The target is bile acid beta-glucosidase from Legionella, possibly just one domain of it.

Target sequence: MYSDELFDHTFNECVNEWNNVIVPYYNNFLDYIKNCDPRSPMISRYIEQGWTHYAYLHRNLAEKIYTELKMVEDELSPQQKARYNELVTYMKDSLTDEKQTFNQIVQARKRQLNNPIPMPIFEEQIESNQIFPDNSIYHCISFE

Starting minibinder: DEDEEDEVEEIINSILWSARMLLYYSLFDDPDNIKFALEKLDKFEEILEDLEDDDDDGDAIRSALSLIRDDKEFVFRVEKREKERKRRR

This is the structural model for those sequences.
């Protein structure tokens, strides 16, 4: 059996990274998109860079889950495996929700001057004031 | 009302999202999906390289390419490890 102490440590690290790094980054990035001038010539580059960084964070967590939990899944107790499966299912479900949200963002940006953005895309589940370490990436730039 | 930068943005974001789907389903669901994932990642890389050649503003494309290339390397390592697991059983 995989040690309960090692499993709890690794599992909690994964959950903490999701809750305290990935979710706040995603929510702040969506808030950035909602508040930016959609006609700024720099906005497309900032959006592309933001999604690339989000994909990097997400990929890093998936790699950690694979290397530290999936590769030893046959050694997990039934309780540990149930928690592992719950984490994996949650992350896969979040990608499905992301696709729907992404499509809504694209449509909202195309309609933004004619209609209000129809929804807060996510309620913030965790307050975070420091998600993007380089503030120059996430400023809305107005040029004259 | 069509903007070429909007079309590039949509292509890059679609590729990045699709790459994450491929990772999750090859890593956590069915190892038989690994070969399909590698084929699609090769295609994504080709699309991004074509965009890079024509782009006046390639920093976002280069970042996406770097990510896709890293994804390919990781999925290739997973493929190697799954083949080793099958041989040992």
């Amino acid at each position: 059996m995989y040690s309960d102490e090692l499993f709890d440590h690794t599992f909690n690290e994964c959950v903490n990274e999701w809750n305290n790094v990935i979710v706040p980054y995603y929510n702040n990035f969506l808030d950035y998109i909602k508040n930016c001038d959609p006609r700024s010539p720099m906005i497309s580059r900032y959006i592309e860079q933001g999604w690339t960084h989000y994909a990097y964070l997400h990929r890093n967590l998936a790699e950690k889950i694979y290397t530290e939990l999936k590769m030893v899944e046959d050694e997990l107790s039934p309780q540990q495996k149930a928690r592992y499966n719950e984490l994996v299912t949650y992350m896969k479900d979040s990608l499905t929700d992301e696709k729907q949200t992404f499509n809504q963002i694209v449509q909202a940006r195309k309609r933004q001057l004619n209609n209000p953005i129809p929804m807060p895309i996510f309620e913030e589940q965790i307050e975070s004031n420091q998600i993007f370490p380089d503030n120059s990436i996430y400023h809305c730039i107005s040029f004259e | 009302d069509e903007d070429e930068e909007d079309e590039v943005e949509e292509i890059i974001n679609s590729i990045l999202w699709s790459a994450r789907m491929l990772l999750y389903y090859s890593l956590f669901d069915d190892p038989d999906n690994i070969k399909f994932a590698l084929e699609k990642l090769d295609k994504f890389e080709e699309i991004l390289e074509d965009l890079e050649d024509d782009d006046d503003d390639g920093d976002a494309i280069r970042s996406a390419l770097s990510l896709i290339r890293d994804d390919k390397e990781f999925v290739f390592r997973v493929e190697k490890r799954e083949k080793e697991r099958k041989r040992r059983r």

Every structure and outcome here comes from computational prediction, not from a measurement at the bench.

## Round 1: V78F

Binder Val78, in helix 3, rests against target Tyr66. With phenylalanine there, predicted affinity decreases sharply. The ring reaches target Glu63 as well as Tyr66, but binder Asp70 loses its salt bridge to target Arg59. The extra bulk may be nudging the helix out of place.

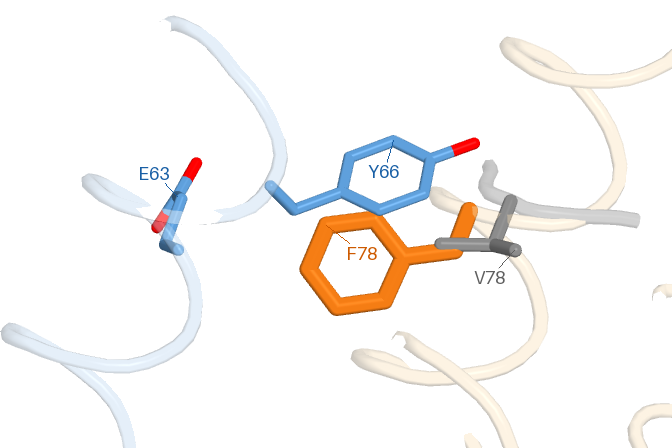
V78F beside target Glu63 and Tyr66, with the old side chain gray, the new one orange and target residues blue. The close-ups each come from a single predicted structure, whose polar contacts are dashed; the text counts only contacts that most of the models share.

## Round 2: V78Y

The same valine, next to target Tyr66, now becomes tyrosine. This ranks worse than the incumbent, still the starting design. Tyr78 meets target Tyr66 and Lys70, while binder Phe28 slips off target Ala62 and Ile65. A large ring seems hard to accommodate here.

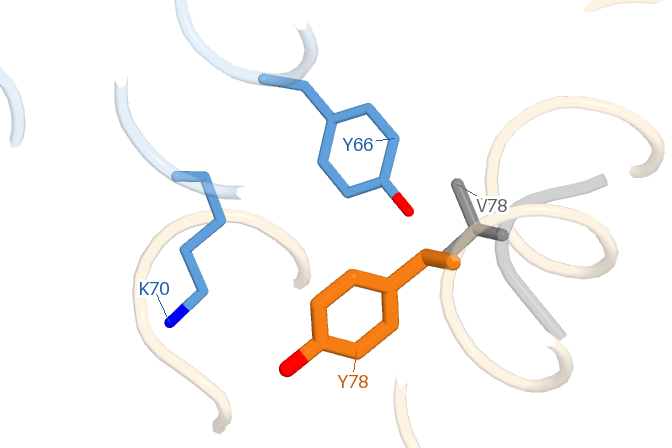
V78Y with target Tyr66 and Lys70.

## Round 3: R20Y, Y24R, D57N, L67A

In binder helix 1, Arg20 pairs with target Glu98 and touches Tyr54, Ala55 and Leu95. Binder Tyr24 hydrogen-bonds to target His58 and contacts Ala62, Met91, Lys92 and Leu95. In helix 3, Leu67 lies against target Ala55 and Tyr56, while Asp57 has no regular partner.

The combination ranks far worse, and the binder cannot be placed reliably. Putting a charge into Tyr24's largely nonpolar surroundings is one suspect, but no mutation is isolated.

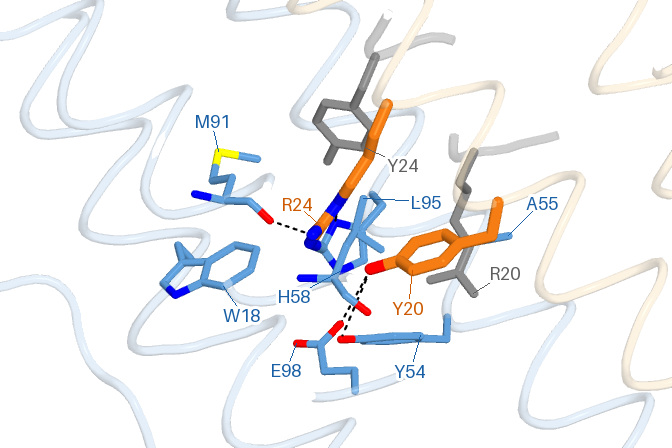
Y24R and R20Y near target Tyr54, His58, Met91, Leu95 and Glu98.

## Round 4: F74N, V78Y

Binder Phe74 leans on target Glu63, a helical turn from Val78 and its partner, target Tyr66. Changing both decreases predicted affinity steeply. The model finds no dependable arrangement of the complex. V78Y alone costs less, which suggests that losing the Phe74 ring adds to the damage.

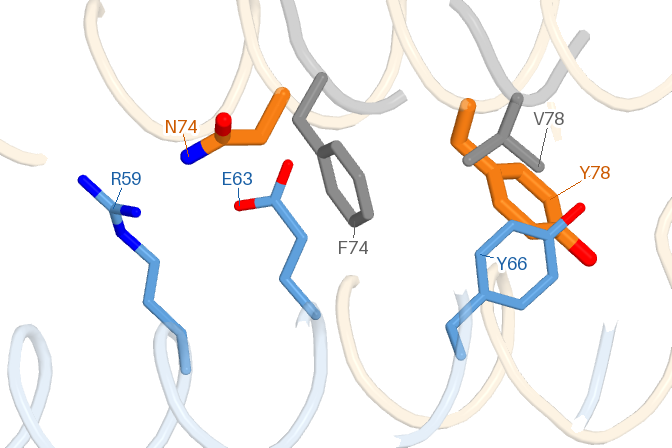
F74N and V78Y with target Arg59, Glu63 and Tyr66.

## Round 5: D70N, F74Y

Binder Asp70 forms a salt bridge with target Arg59, and Phe74 contacts target Glu63. The double mutant ranks much worse. Tyr74 touches target Arg59 and Glu63, but Asn70 only grazes Tyr56 and Arg59. Binder Arg77 also ends up near that arginine, so trading attraction for repulsion may contribute.

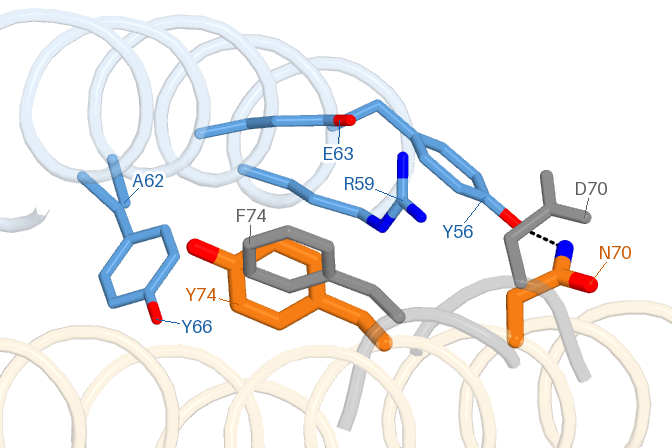
F74Y and D70N near target Tyr56, Arg59 and Glu63.

## Round 6: L16A, A60N

Binder Leu16 sits against target Trp51 and Thr52, and Ala60 against target Glu48. Predicted affinity increases, making this the new incumbent.

Ala16 keeps the Trp51 contact, and Asn60 hydrogen-bonds to target Glu48, Gln49 and the backbone of Arg45. Binder Asn13 gains a hydrogen bond to target Trp51. An amide suits that polar patch, and a smaller residue 16 might ease the fit, but their contributions cannot be separated.

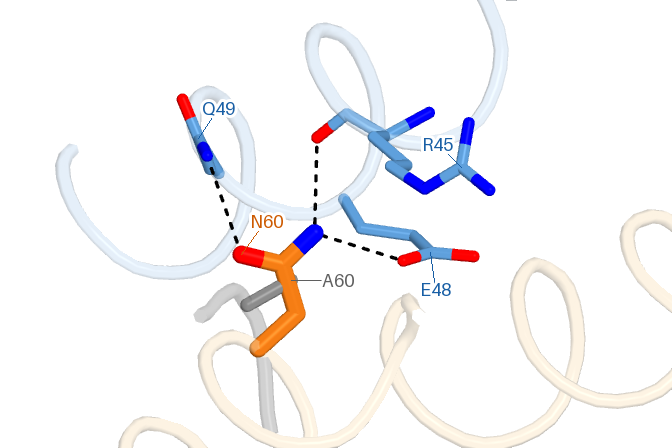
A60N with target Arg45, Glu48 and Gln49.

## Round 7: W17F

Binder Trp17 lies along target Lys99 and hydrogen-bonds to the backbone of Leu95. Phenylalanine ranks better and is carried forward. It cannot make that bond, but it contacts both target residues. The smaller ring probably fits their nonpolar portions more comfortably.

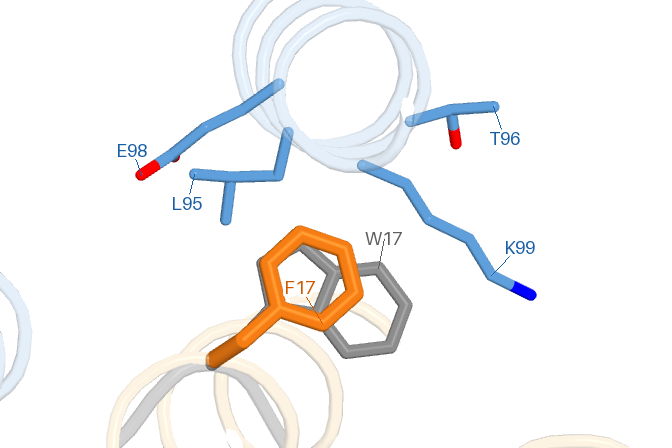
W17F among target Leu95, Thr96, Glu98 and Lys99.

## Round 8: E5N, E9M, S26A, F28A

Binder Glu9 touches target Ile47 and Glu48, hydrogen-bonds to Ser44 and pairs with Arg109, while binder Phe28 covers target Val88 and Lys92. Glu5 just brushes target Ser44 and Glu48, as Ser26 does target Lys70.

Together, the mutations decrease predicted affinity. Met9 stays in contact but loses the polar bonds, Ala28 hardly reaches its neighbors, and Asn5 and Ala26 remain peripheral. The losses at either 9 or 28 could be responsible.

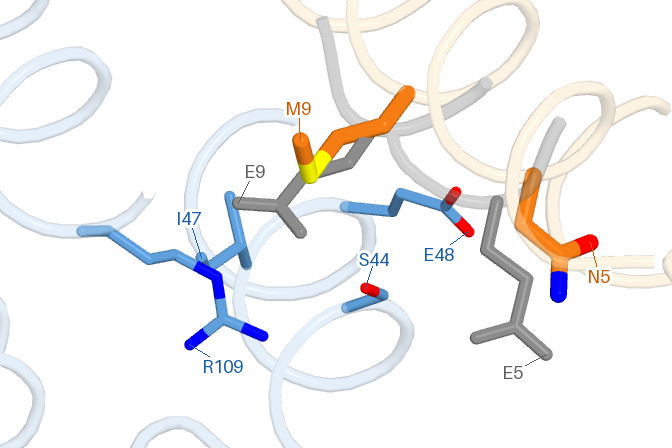
E9M and E5N near target Ser44, Ile47, Glu48 and Arg109.

## Round 9: Y25N

Binder Tyr25, late in helix 1, lies against target Lys92. Asparagine ranks far below the incumbent. It hydrogen-bonds to that lysine, but binder Glu9 loses its hydrogen bonds further along the helix. A small polar group apparently cannot replace a broad ring against the lysine's carbon chain.

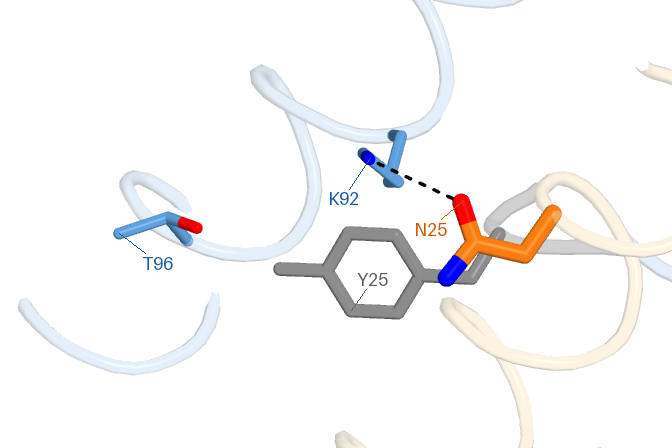
Y25N with target Lys92 and Thr96.

## Round 10: Y24M

Binder Tyr24 hydrogen-bonds to target His58 and nestles against Met91, Lys92 and Leu95. Methionine brings a large decrease in predicted affinity. It keeps those last three neighbors but loses His58, suggesting that the site needs the tyrosine's ring shape, its hydroxyl or both.

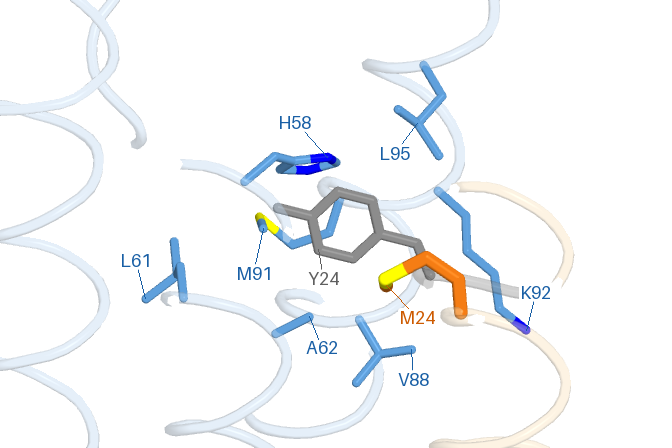
Y24M among target His58, Met91, Lys92 and Leu95.

## Round 11: E10K

Binder Glu10 touches target Val106 and forms a salt bridge with Lys110. Reversing its charge ranks far worse. Lys10 finds no lasting partner, the binder shifts, and its Glu9 loses hold of target Ile47 and Glu48. Repulsion from target Lys110 is a likely cause.

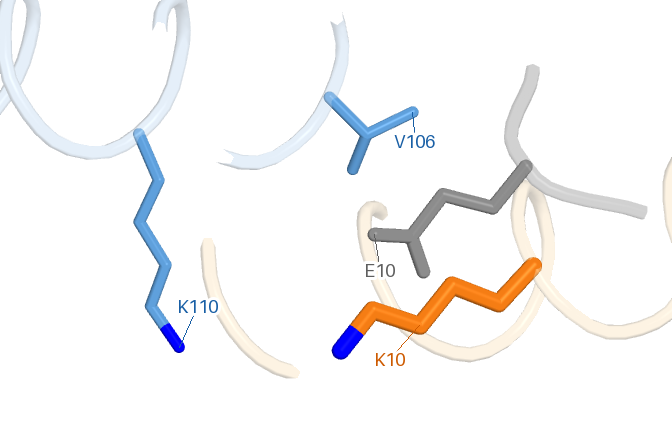
E10K with target Val106 and Lys110.

## Round 12: Y25L

Binder Tyr25, the partner of target Lys92, becomes leucine. Predicted affinity decreases markedly. Leu25 makes no consistent contact, and binder Glu9 again loses its hydrogen bonds. Since both polar and nonpolar replacements fare poorly, the ring's reach and flat face seem to matter.

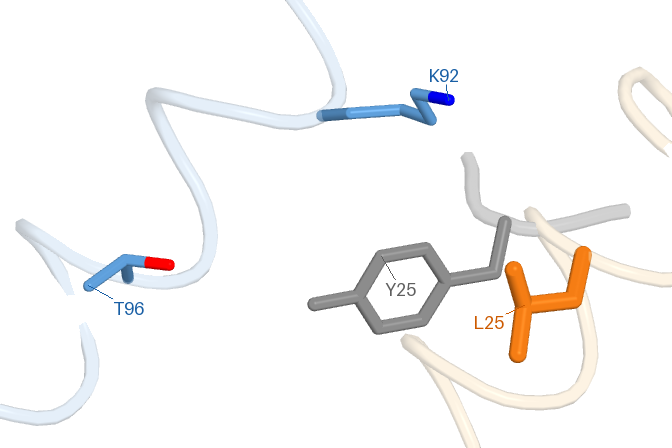
Y25L with target Lys92 and Thr96.

## Round 13: E2N, R20M, M21K, D71V

Binder Arg20 pairs with target Glu98 and lies against Tyr54, Ala55, His58 and Leu95. Binder Met21 also touches target Leu95, Asp71 pairs with target Arg59, and Glu2 sits free in a loop. This set ranks better and becomes the incumbent.

Met20 keeps the arginine's contacts except the salt bridge, and Lys21 retains Leu95 while adding a hydrogen bond to target Thr96. Val71 only skims target Arg59, and Asn2 stays free. Methionine may suit its fairly hydrophobic surroundings better than a charge, though the gain belongs to the whole set.

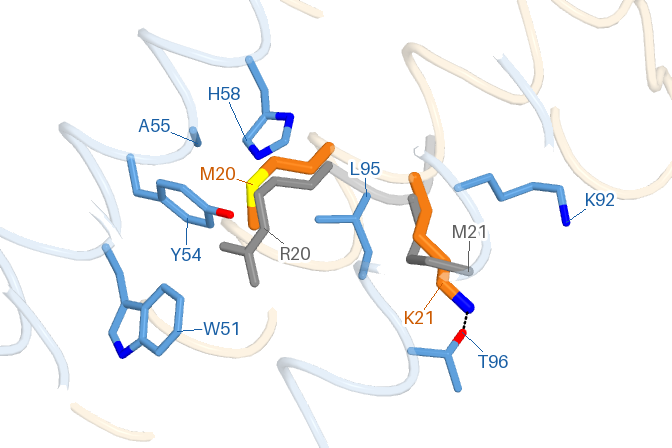
R20M and M21K near target Tyr54, Ala55, His58, Leu95 and Thr96.

## Round 14: V8I, N13K, N60S, R77K

Binder Val8 grazes target Glu48, and Asn13 contacts target Trp51 and Phe102. Asn60 bonds to target Arg45, Glu48 and Gln49, while Arg77 pairs with target Glu63 near Arg59. The ranking is essentially unchanged, so the incumbent stays.

Ser60 keeps only Glu48, Lys13 trades Phe102 for a hydrogen bond to target Asn103, and Lys77 preserves the salt bridge and reaches target Tyr66. Ile8 remains marginal. Gains may offset losses, or Asn60's extra bonds may count for little.

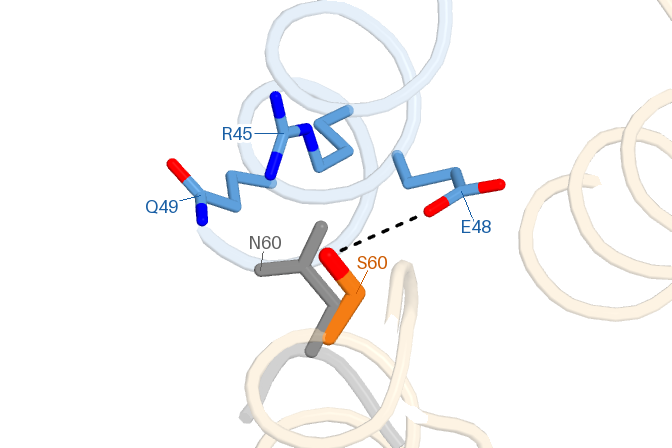
N60S with target Arg45, Glu48 and Gln49.

## Round 15: E5D, L23A, N60S, R85Q

Binder Glu5 has a backbone hydrogen bond with target Ser44, and Leu23 touches target His58, Arg59 and Ala62. Asn60 holds target Arg45, Glu48 and Gln49, and Arg85 forms salt bridges with target Glu73 and Asp74. The result ranks worse.

Ala23 retains only Arg59 and Ser60 only Glu48, while Asp5 and Gln85 make glancing contacts. N60S also appears in the previous, neutral set, so the lost packing at 23 or charge at 85 may matter more.

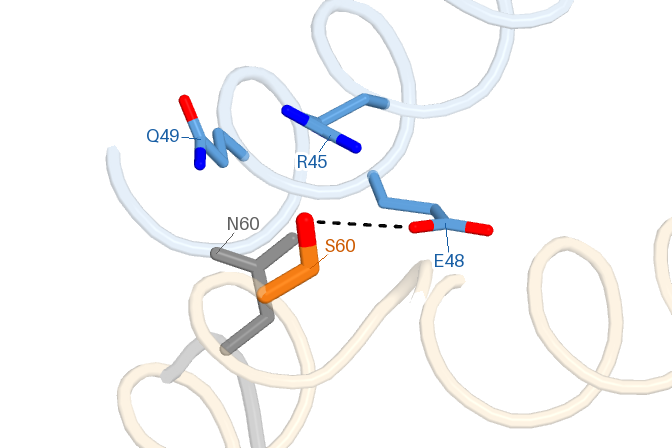
N60S beside target Arg45, Glu48 and Gln49.

## Round 16: V78A

In the incumbent, binder Val78 touches target Tyr66 and Lys70. With alanine, predicted affinity holds about level, and the mutation is not kept. Ala78 still reaches Tyr66, and salt bridges appear between binder Asp29 and target Lys70, and binder Arg81 and target Glu73. This position seems to tolerate less bulk more readily than more.

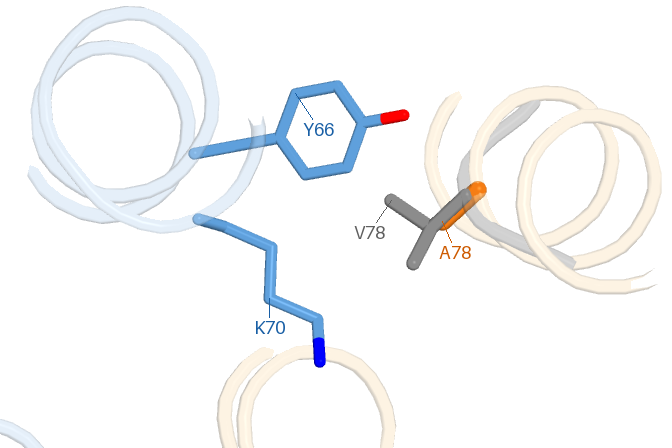
V78A with target Tyr66 and Lys70.

## What the predictions favor

The best design comes from round 13 and ranks far better than the start, with a confidently predicted interface. It carries E2N, L16A, W17F, R20M, M21K, A60N and D71V.

Final sequence: DNDEEDEVEEIINSIAFSAMKLLYYSLFDDPDNIKFALEKLDKFEEILEDLEDDDDDGDNIRSALSLIRDVKEFVFRVEKREKERKRRR

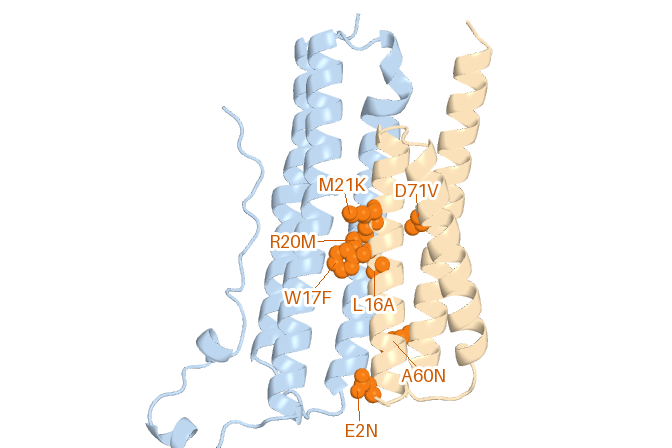
The final complex, with the target pale blue, the binder pale orange and side chains that differ from the start as orange spheres.

On binder helix 1, the predictions favor aromatic rings: phenylalanine at 17 near target Lys99, tyrosine at 24 against target His58 and Leu95, and tyrosine at 25 along target Lys92. Glutamate is preferred to lysine at 10, near target Lys110. Ala16, Met20 and Lys21 are favored as parts of combinations, and the support for keeping Glu9, Leu23 and Phe28 is similarly indirect.

On helix 3, the predictions favor a small residue at 78, beside target Tyr66. Grouped mutations also point to a small polar residue at 60 near target Glu48, aspartate at 70 and phenylalanine at 74 around target Tyr56 and Arg59, and arginine at 85 facing target Glu73 and Asp74.

The changes to avoid, by these predictions, are large rings at 78, a positive charge at 10, and nonaromatic replacements at 24 or 25, even ones that offer a new hydrogen bond.